Client: How does a nanobody grip a stretch of beta sheet where greasy isoleucines lie among acids, lysines and small polar side chains? It has to cover the hydrocarbon without leaving buried polar groups unpaired. The target is LolA, the outer membrane lipoprotein carrier protein of Pseudomonadota.

Target sequence: MKNLFKISCALIFSLVAFNSNTHATPSQKTLKMLEDYLNKAHTLTADFEQIDNNGKLSHGKFYLSRPGKLRLQYTDPNPLLIVADGEFLIHHDPSTKEITTMAISETPAEFILRHTINFKEDIKVIKFQEEQNFYKVTLAKTATAEAGTLMLKFSKAPLQLIQWIVIDAQGLDTTVNLTNLKTNAILNEKLFIFKEVSNF

Starting nanobody: QVKLQESGGGLVQPGESLTLSCAVSVRLIFIDYLGWYRQAPGKQREMVASISDDGSTKYLDSVKGRFTVSRDNTKNTVKLQMNSLKPEDTAIYYCNAVRDFFDNRKDYWGQGTQVTVSS

Predicted structure:
Amino acid sequence: MKNLFKISCALIFSLVAFNSNTHATPSQKTLKMLEDYLNKAHTLTADFEQIDNNGKLSHGKFYLSRPGKLRLQYTDPNPLLIVADGEFLIHHDPSTKEITTMAISETPAEFILRHTINFKEDIKVIKFQEEQNFYKVTLAKTATAEAGTLMLKFSKAPLQLIQWIVIDAQGLDTTVNLTNLKTNAILNEKLFIFKEVSNF
Amino acid sequence: QVKLQESGGGLVQPGESLTLSCAVSVRLIFIDYLGWYRQAPGKQREMVASISDDGSTKYLDSVKGRFTVSRDNTKNTVKLQMNSLKPEDTAIYYCNAVRDFFDNRKDYWGQGTQVTVSS
């Protein structure tokens, strides 16, 4: 399967059923808190584990510096590299030697790379769930023919992003679990420069 | 690949206890529900116990108060403590893991372990 590049890529396709729920004040307060958490994290680092639609496991390291900068370095089973350098997202598959470049604005990663993240405008909350230990927020794009969703899962104590699930337009799922998450650490800018990355 | 491996089955006398254990090949944070099903000869597979990612449990009525399901996220295991066993509990017990997100449910099953309670 050559298409692991799609891991970050699931288009959020709109399922717009929730226009009628404007009075859920406690959930709106919690959603604002989660929004603020995400926006206060100017950099993120984590280890990640990933399961694709077929149950295939992948592992790696995740680095993010908003706006516009990201690194996903896979180690097992395929040492794939994904770098966002501020303008372009570059996908390098060393096993095939393929390099694919796209504008960040045209990728699903754009949401997490924005200057300001909000759960409004082009994104709607289609489901909010509070459990004893977790918050789960399910997002879709506003009213379009697209059919994709993103779920974000947060721990409560400490408040922390721990997982996301993406279902793309073809119904293929990708689940990413984050561990050892750190926010606002100082990061080496060379992480976000494709040609100068030593892992190639 | 999500893989499940059961252990702890065997032959026991009525009134005795067994602990079933199931090792899961991925971190349990990936799994929404873990549980145990059983199938007696000539019968359909039935849910015995389940535990959610948040720790909520459900039990078959006939085992409530006798069986306890638990999960250990550090060891990637789910366990079924079976107390006060009866001949009617004789079955193959299967570990089950469910990834259930939106309308996209995926079930994973172990090979099963035999529990036999002498009649």

Consultant: Every structure and binding outcome here is computed rather than measured. Numbering runs sequentially along each chain, without an antibody scheme. In the starting model, the binder's CDR1 lies by target E49, I51 and N177, CDR2 meets target K136 and K153, and CDR3 covers target I165, I167 and D173.

Client: Is there a gain, a loss or no change from F30->W + R99->G in the binder?

Consultant: A large predicted loss. In the parent, meaning the best design so far, F30 of CDR1 rests against target E49, I51, T175 and N177, while R99 of CDR3 forms a salt bridge with target D173 and a hydrogen bond with T175. The mutant has no reliable bound model. Tryptophan may be too bulky, and glycine removes a side chain altogether, but the two effects cannot be separated.

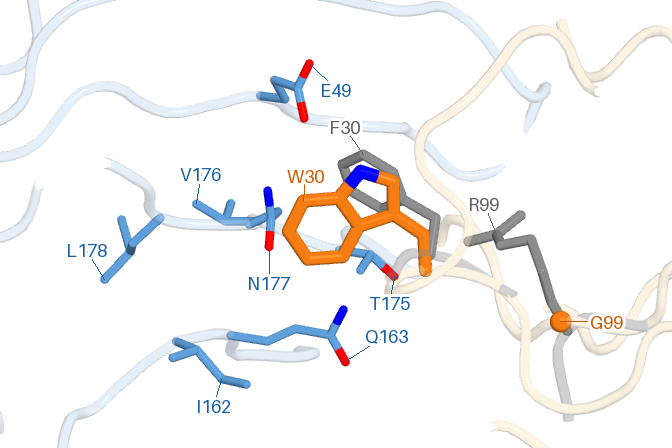
F30->W + R99->G is laid onto the parent's pose, with old side chains gray, new ones orange and target residues, including E49, T175 and N177, blue. These views use one predicted model apiece and draw its polar contacts as dashes; the text follows the consensus of the predictions, so the two can differ.

Client: Would you keep the F30->D mutant or drop it?

Consultant: Drop it; predicted binding suffers badly. Again no trustworthy pose emerges. Aspartate gives up the ring that covers target I51 and would bring a negative charge near target E49, either of which could hurt.

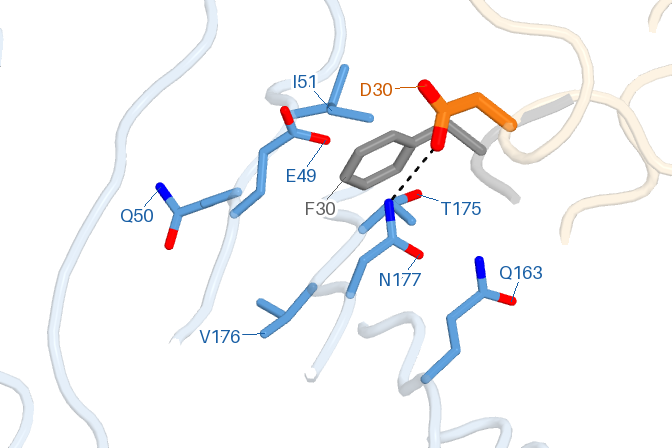
F30->D is shown beside target E49, I51, T175 and N177.

Client: Is binding stronger or weaker with R27->G?

Consultant: Neither; it is predicted to be about equal, and the parent stays. R27 in CDR1 leans on target E49, which glycine only grazes. That contact seems to contribute little here.

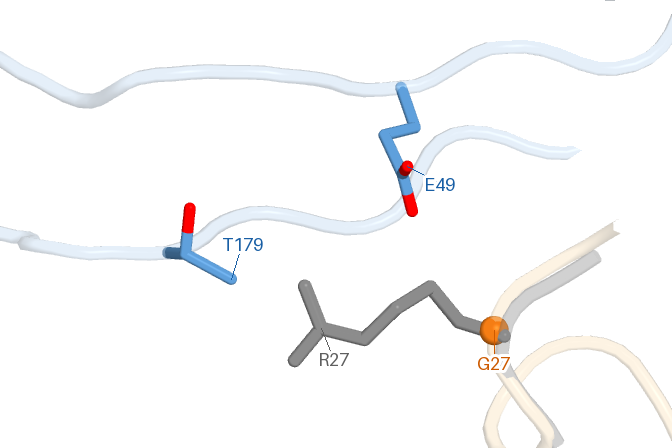
R27->G is shown with target E49 and T179.

Client: Gain, loss or no change from F30->N?

Consultant: A predicted loss. Asparagine makes a hydrogen bond to target N177, but the ring's packing across E49, I51 and T175 disappears. Since a neutral replacement also suffers, charge is probably only part of aspartate's trouble.

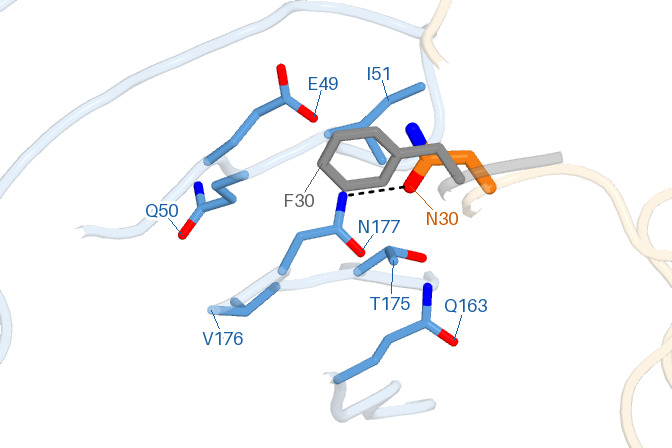
F30->N is shown among target E49, I51, T175 and N177.

Client: Would you keep N104->Y or drop it?

Consultant: Keep it; predicted binding improves, and this becomes the parent. N104 in CDR3 hardly reaches the target. Tyrosine lies against target M151, I165, I167 and D173 and hydrogen-bonds to D173. A ring tipped with a hydroxyl plausibly suits a greasy patch bordered by an acid.

The pose also shifts. Binder V2 gains contacts with target I51 and G55, and binder F30 reaches target I162, while binder R27 and I29 lose contacts.

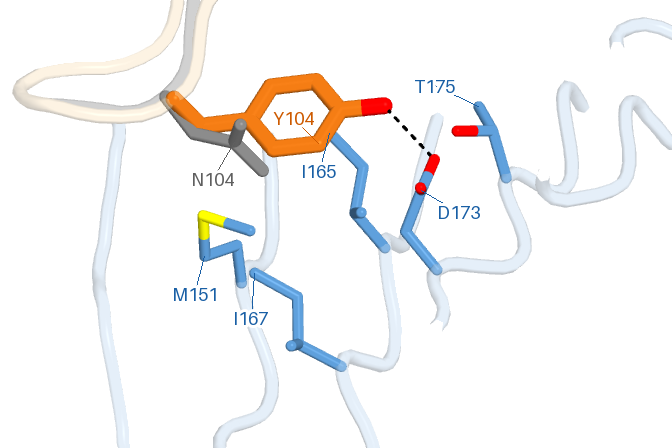
N104->Y is shown with target M151, I165, I167 and D173, the old binder laid onto the new pose.

Client: Stronger or weaker with V26->Y + F101->I?

Consultant: Much weaker, by prediction. Tyrosine at binder position 26 touches target I51 and L57, just as valine does. In CDR3, the parent's F101 now sits among target K136, V137, M151, L152 and I165, whereas isoleucine meets I167 and D173 instead. That makes position 101 a suspect, though neither replacement is seen alone.

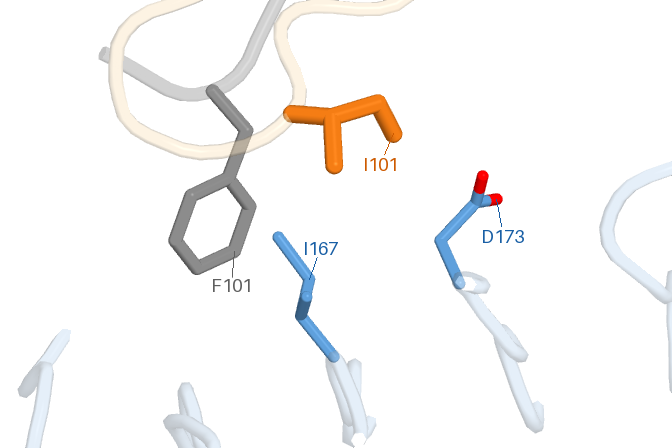
F101->I is shown with target I167 and D173, the old binder laid onto the new pose.

Client: Does Y104->D bring a gain, a loss or no change?

Consultant: A large computed loss. Tyrosine's packing and its hydrogen bond to target D173 vanish, aspartate finds no lasting partner, and the pose moves. A short acid probably cannot cover the hydrophobic patch, and D173 may repel it.

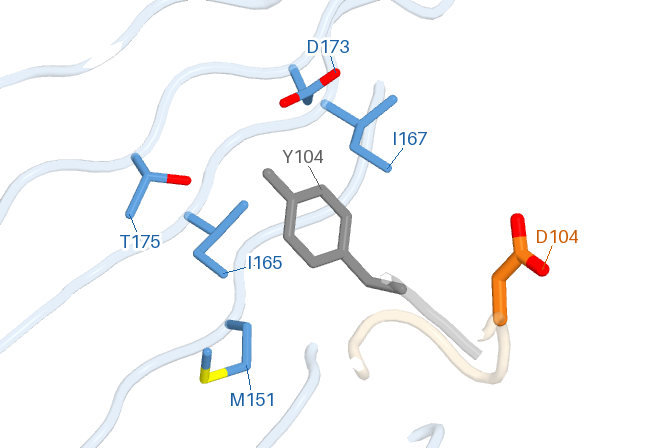
Y104->D is shown beside target M151, I165, I167 and D173.

Client: Keep or drop F101->L + F102->Y?

Consultant: Drop it; modelled binding suffers. In a shifted pose, leucine touches target I165 and D173, giving up the ring's wider contacts. Binder position 102 moves from target K127, F128, Q129 and K136 to I126, K127 and T138. This pair alone cannot show which replacement costs binding.

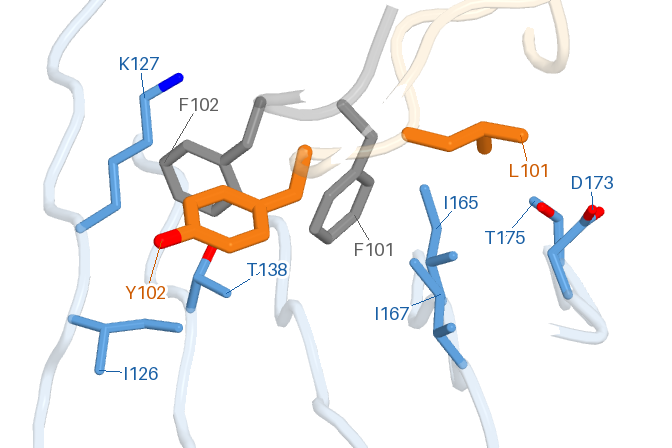
F101->L + F102->Y is shown with target I126, K127, T138, I165 and D173, the old binder laid onto the new pose.

Client: Which word fits F30->V, stronger or weaker?

Consultant: Weaker, and predicted to be far weaker. This parent's F30 spans target I162, N177 and T179, while valine reaches only N177. Binder R99 also loses its contact with target I51. Being hydrophobic is apparently not enough at position 30, where reach seems to matter too.

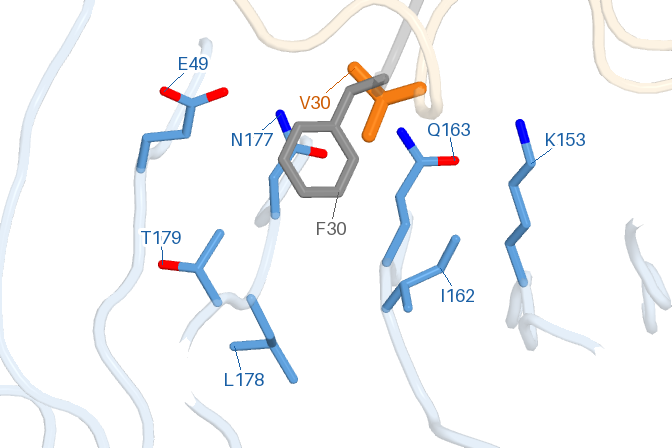
F30->V is shown with target I162, N177 and T179.

Client: Gain, loss or no change from F101->M?

Consultant: A predicted loss. Methionine retains target I165 and adds D173, but leaves K136, V137, M151 and L152. Salt bridges return elsewhere, including binder D53 to target K136 and K153, without making up the difference. A flexible chain may be a poor substitute for a rigid, flat ring.

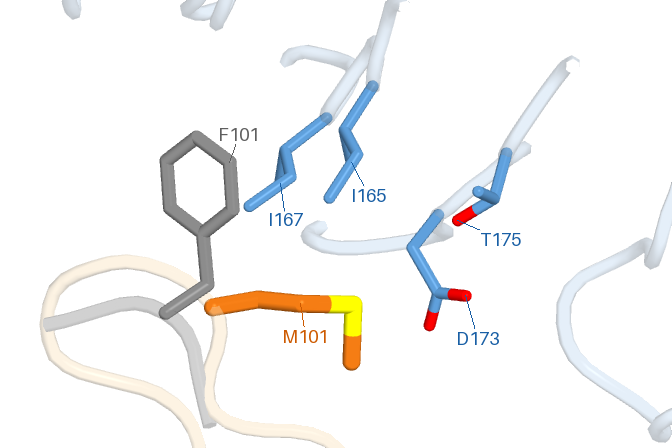
F101->M is shown with target I165, I167 and D173, the old binder laid onto the new pose.

Client: Would you keep or drop F30->Y + F101->I?

Consultant: Drop it; expected binding falls sharply. The pose shifts, and tyrosine looks well placed, hydrogen-bonding to target E49 and lying against I51, T175 and N177. Isoleucine again trades the contacts of binder F101 for target I167 and D173. The blame cannot be divided, but added hydrogen bonds clearly do not guarantee a better design.

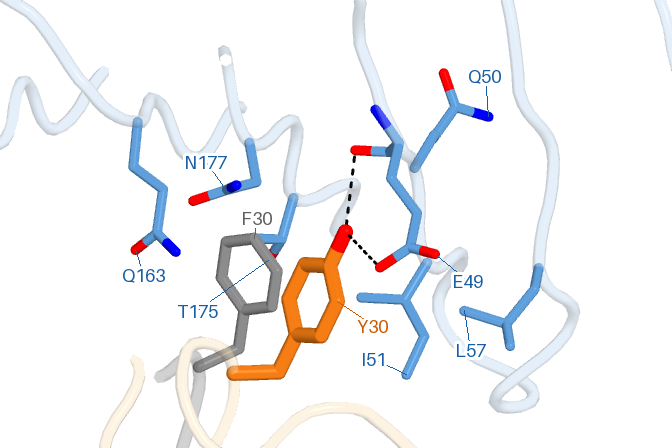
F30->Y is shown with target E49, I51, T175 and N177, the old binder laid onto the new pose.

Client: Is F101->T stronger or weaker?

Consultant: Far weaker in the prediction. Of the ring's target partners, threonine retains only I165, and the binder shifts. Being small and partly polar, it probably covers this surface even less well than methionine.

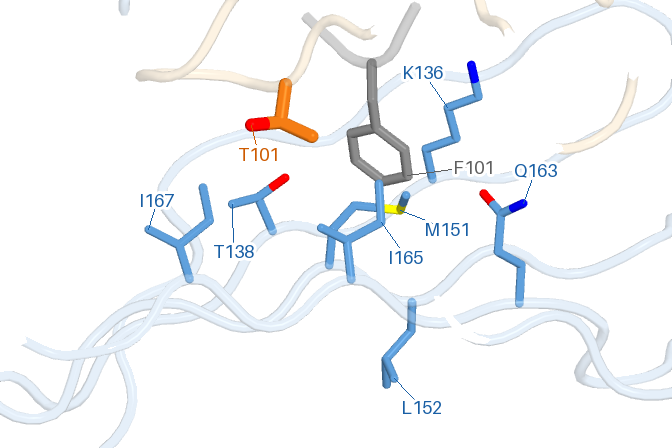
F101->T is shown among target K136, M151, L152 and I165.

Client: Gain, loss or no change from F101->Q + D103->Q?

Consultant: A large predicted loss. With the pose altered, glutamine at 101 lies against target I165, I167 and D173 and leaves the ring's other partners. Glutamine at 103 gives up a salt bridge to target K127 and finds no stable substitute. Both a polar amide on greasy residues and the missing charge pair could contribute.

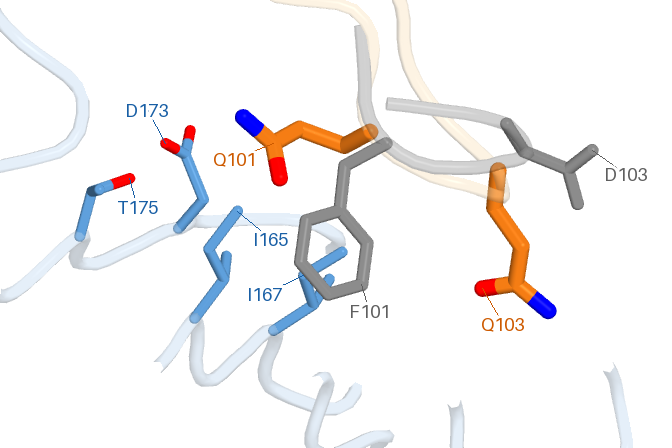
F101->Q + D103->Q is shown with target I165, I167 and D173, the old binder laid onto the new pose.

Client: Keep or drop F102->Y + R105->T?

Consultant: Keep it; computed binding improves, and both replacements enter the parent. Tyrosine settles against target I126, K127 and T138, leaving F128, Q129 and K136. Binder R105 has no stable target partner, and threonine merely brushes target K2. The pose shifts, giving binder Q1 a backbone hydrogen bond with target G55 and binder R27 a salt bridge with target E49.

The contacts do not really explain the gain, because Y102 has the same partners in the losing mutant with F101->L. The credit belongs to the pair.

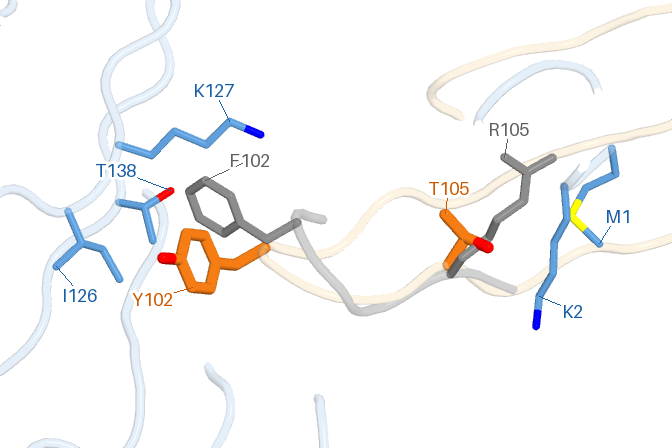
F102->Y + R105->T is shown with target K2, I126, K127 and T138, the old binder laid onto the new pose.

Client: Stronger or weaker with I29->Y?

Consultant: Stronger, as modelled, so it joins the parent. Like isoleucine, this CDR1 tyrosine rests on target N177 and hydrogen-bonds through its backbone to target Q163. It adds a hydrogen bond to target E49, while binder R27 loses its salt bridge there. The likely advantage is reaching the acid while preserving the position's existing contacts.

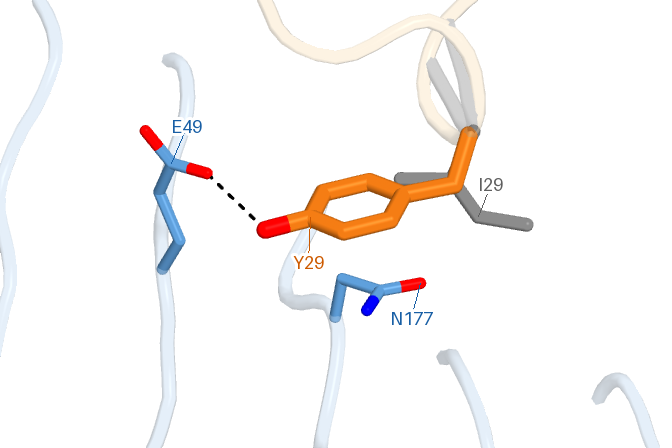
I29->Y is shown with target E49 and N177, the old binder laid onto the new pose.

Client: Gain, loss or no change from R99->M?

Consultant: A predicted loss. Arginine lies against target I51 and hydrogen-bonds to T175, whereas methionine only skims Q163 and T175. The backbone bond from binder Q1 to target G55 also goes. This spot seems to suit a long chain ending in hydrogen-bond donors.

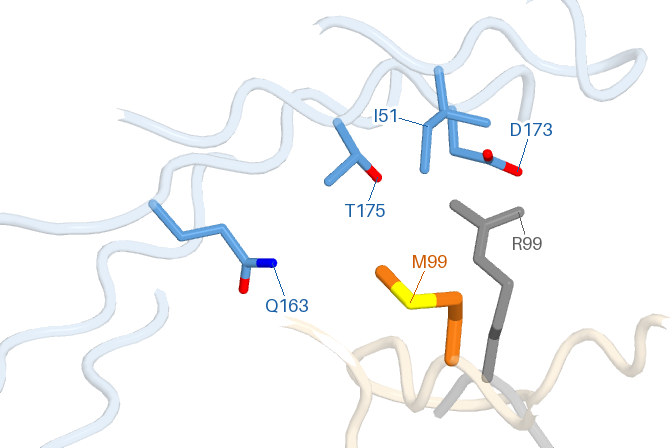
R99->M is shown with target I51, Q163, D173 and T175.

Client: Which design is best overall?

Consultant: The one carrying I29->Y + F102->Y + N104->Y + R105->T. It is predicted to bind far better than the start, with a confidently modelled interface.

Final nanobody: QVKLQESGGGLVQPGESLTLSCAVSVRLYFIDYLGWYRQAPGKQREMVASISDDGSTKYLDSVKGRFTVSRDNTKNTVKLQMNSLKPEDTAIYYCNAVRDFYDYTKDYWGQGTQVTVSS

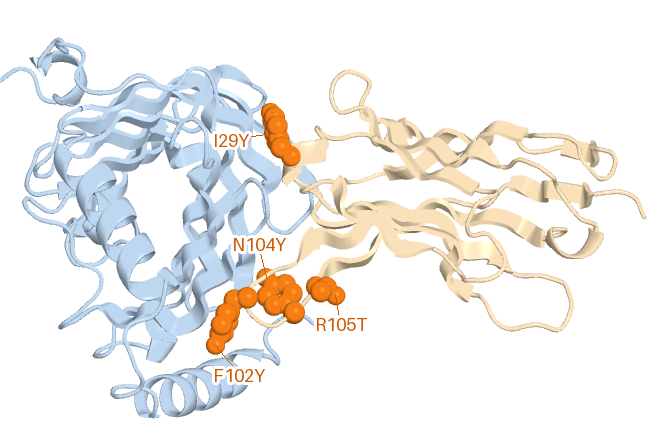
The whole final complex is shown with the target pale blue, the binder pale orange and the side chains that differ from the start as orange spheres.

Client: So what does this target want from a binder?

Consultant: The predictions favor aromatic rings spread over the sheet, with polar tips where they meet its acids. Tyrosine at binder position 104 covers target I167 and bonds to D173, and tyrosine at 29 bonds to target E49. Each helps as a single replacement, whereas binder Y102 and T105 are supported only together.

They favor keeping phenylalanine at binder position 30, over target I51, T175 and N177, and at 101, over target I165. In the final pose F101 has the same partners as the less successful methionine, so contacts alone do not explain that preference. Arginine is favored over methionine at binder position 99, between target I51 and T175. Binder D32, D53 and K106 supply salt bridges in the final model, though no mutant tests them.

The predictions argue against small or polar side chains at binder position 30, non-aromatic ones at 101, and aspartate at 104 beside the target's own D173.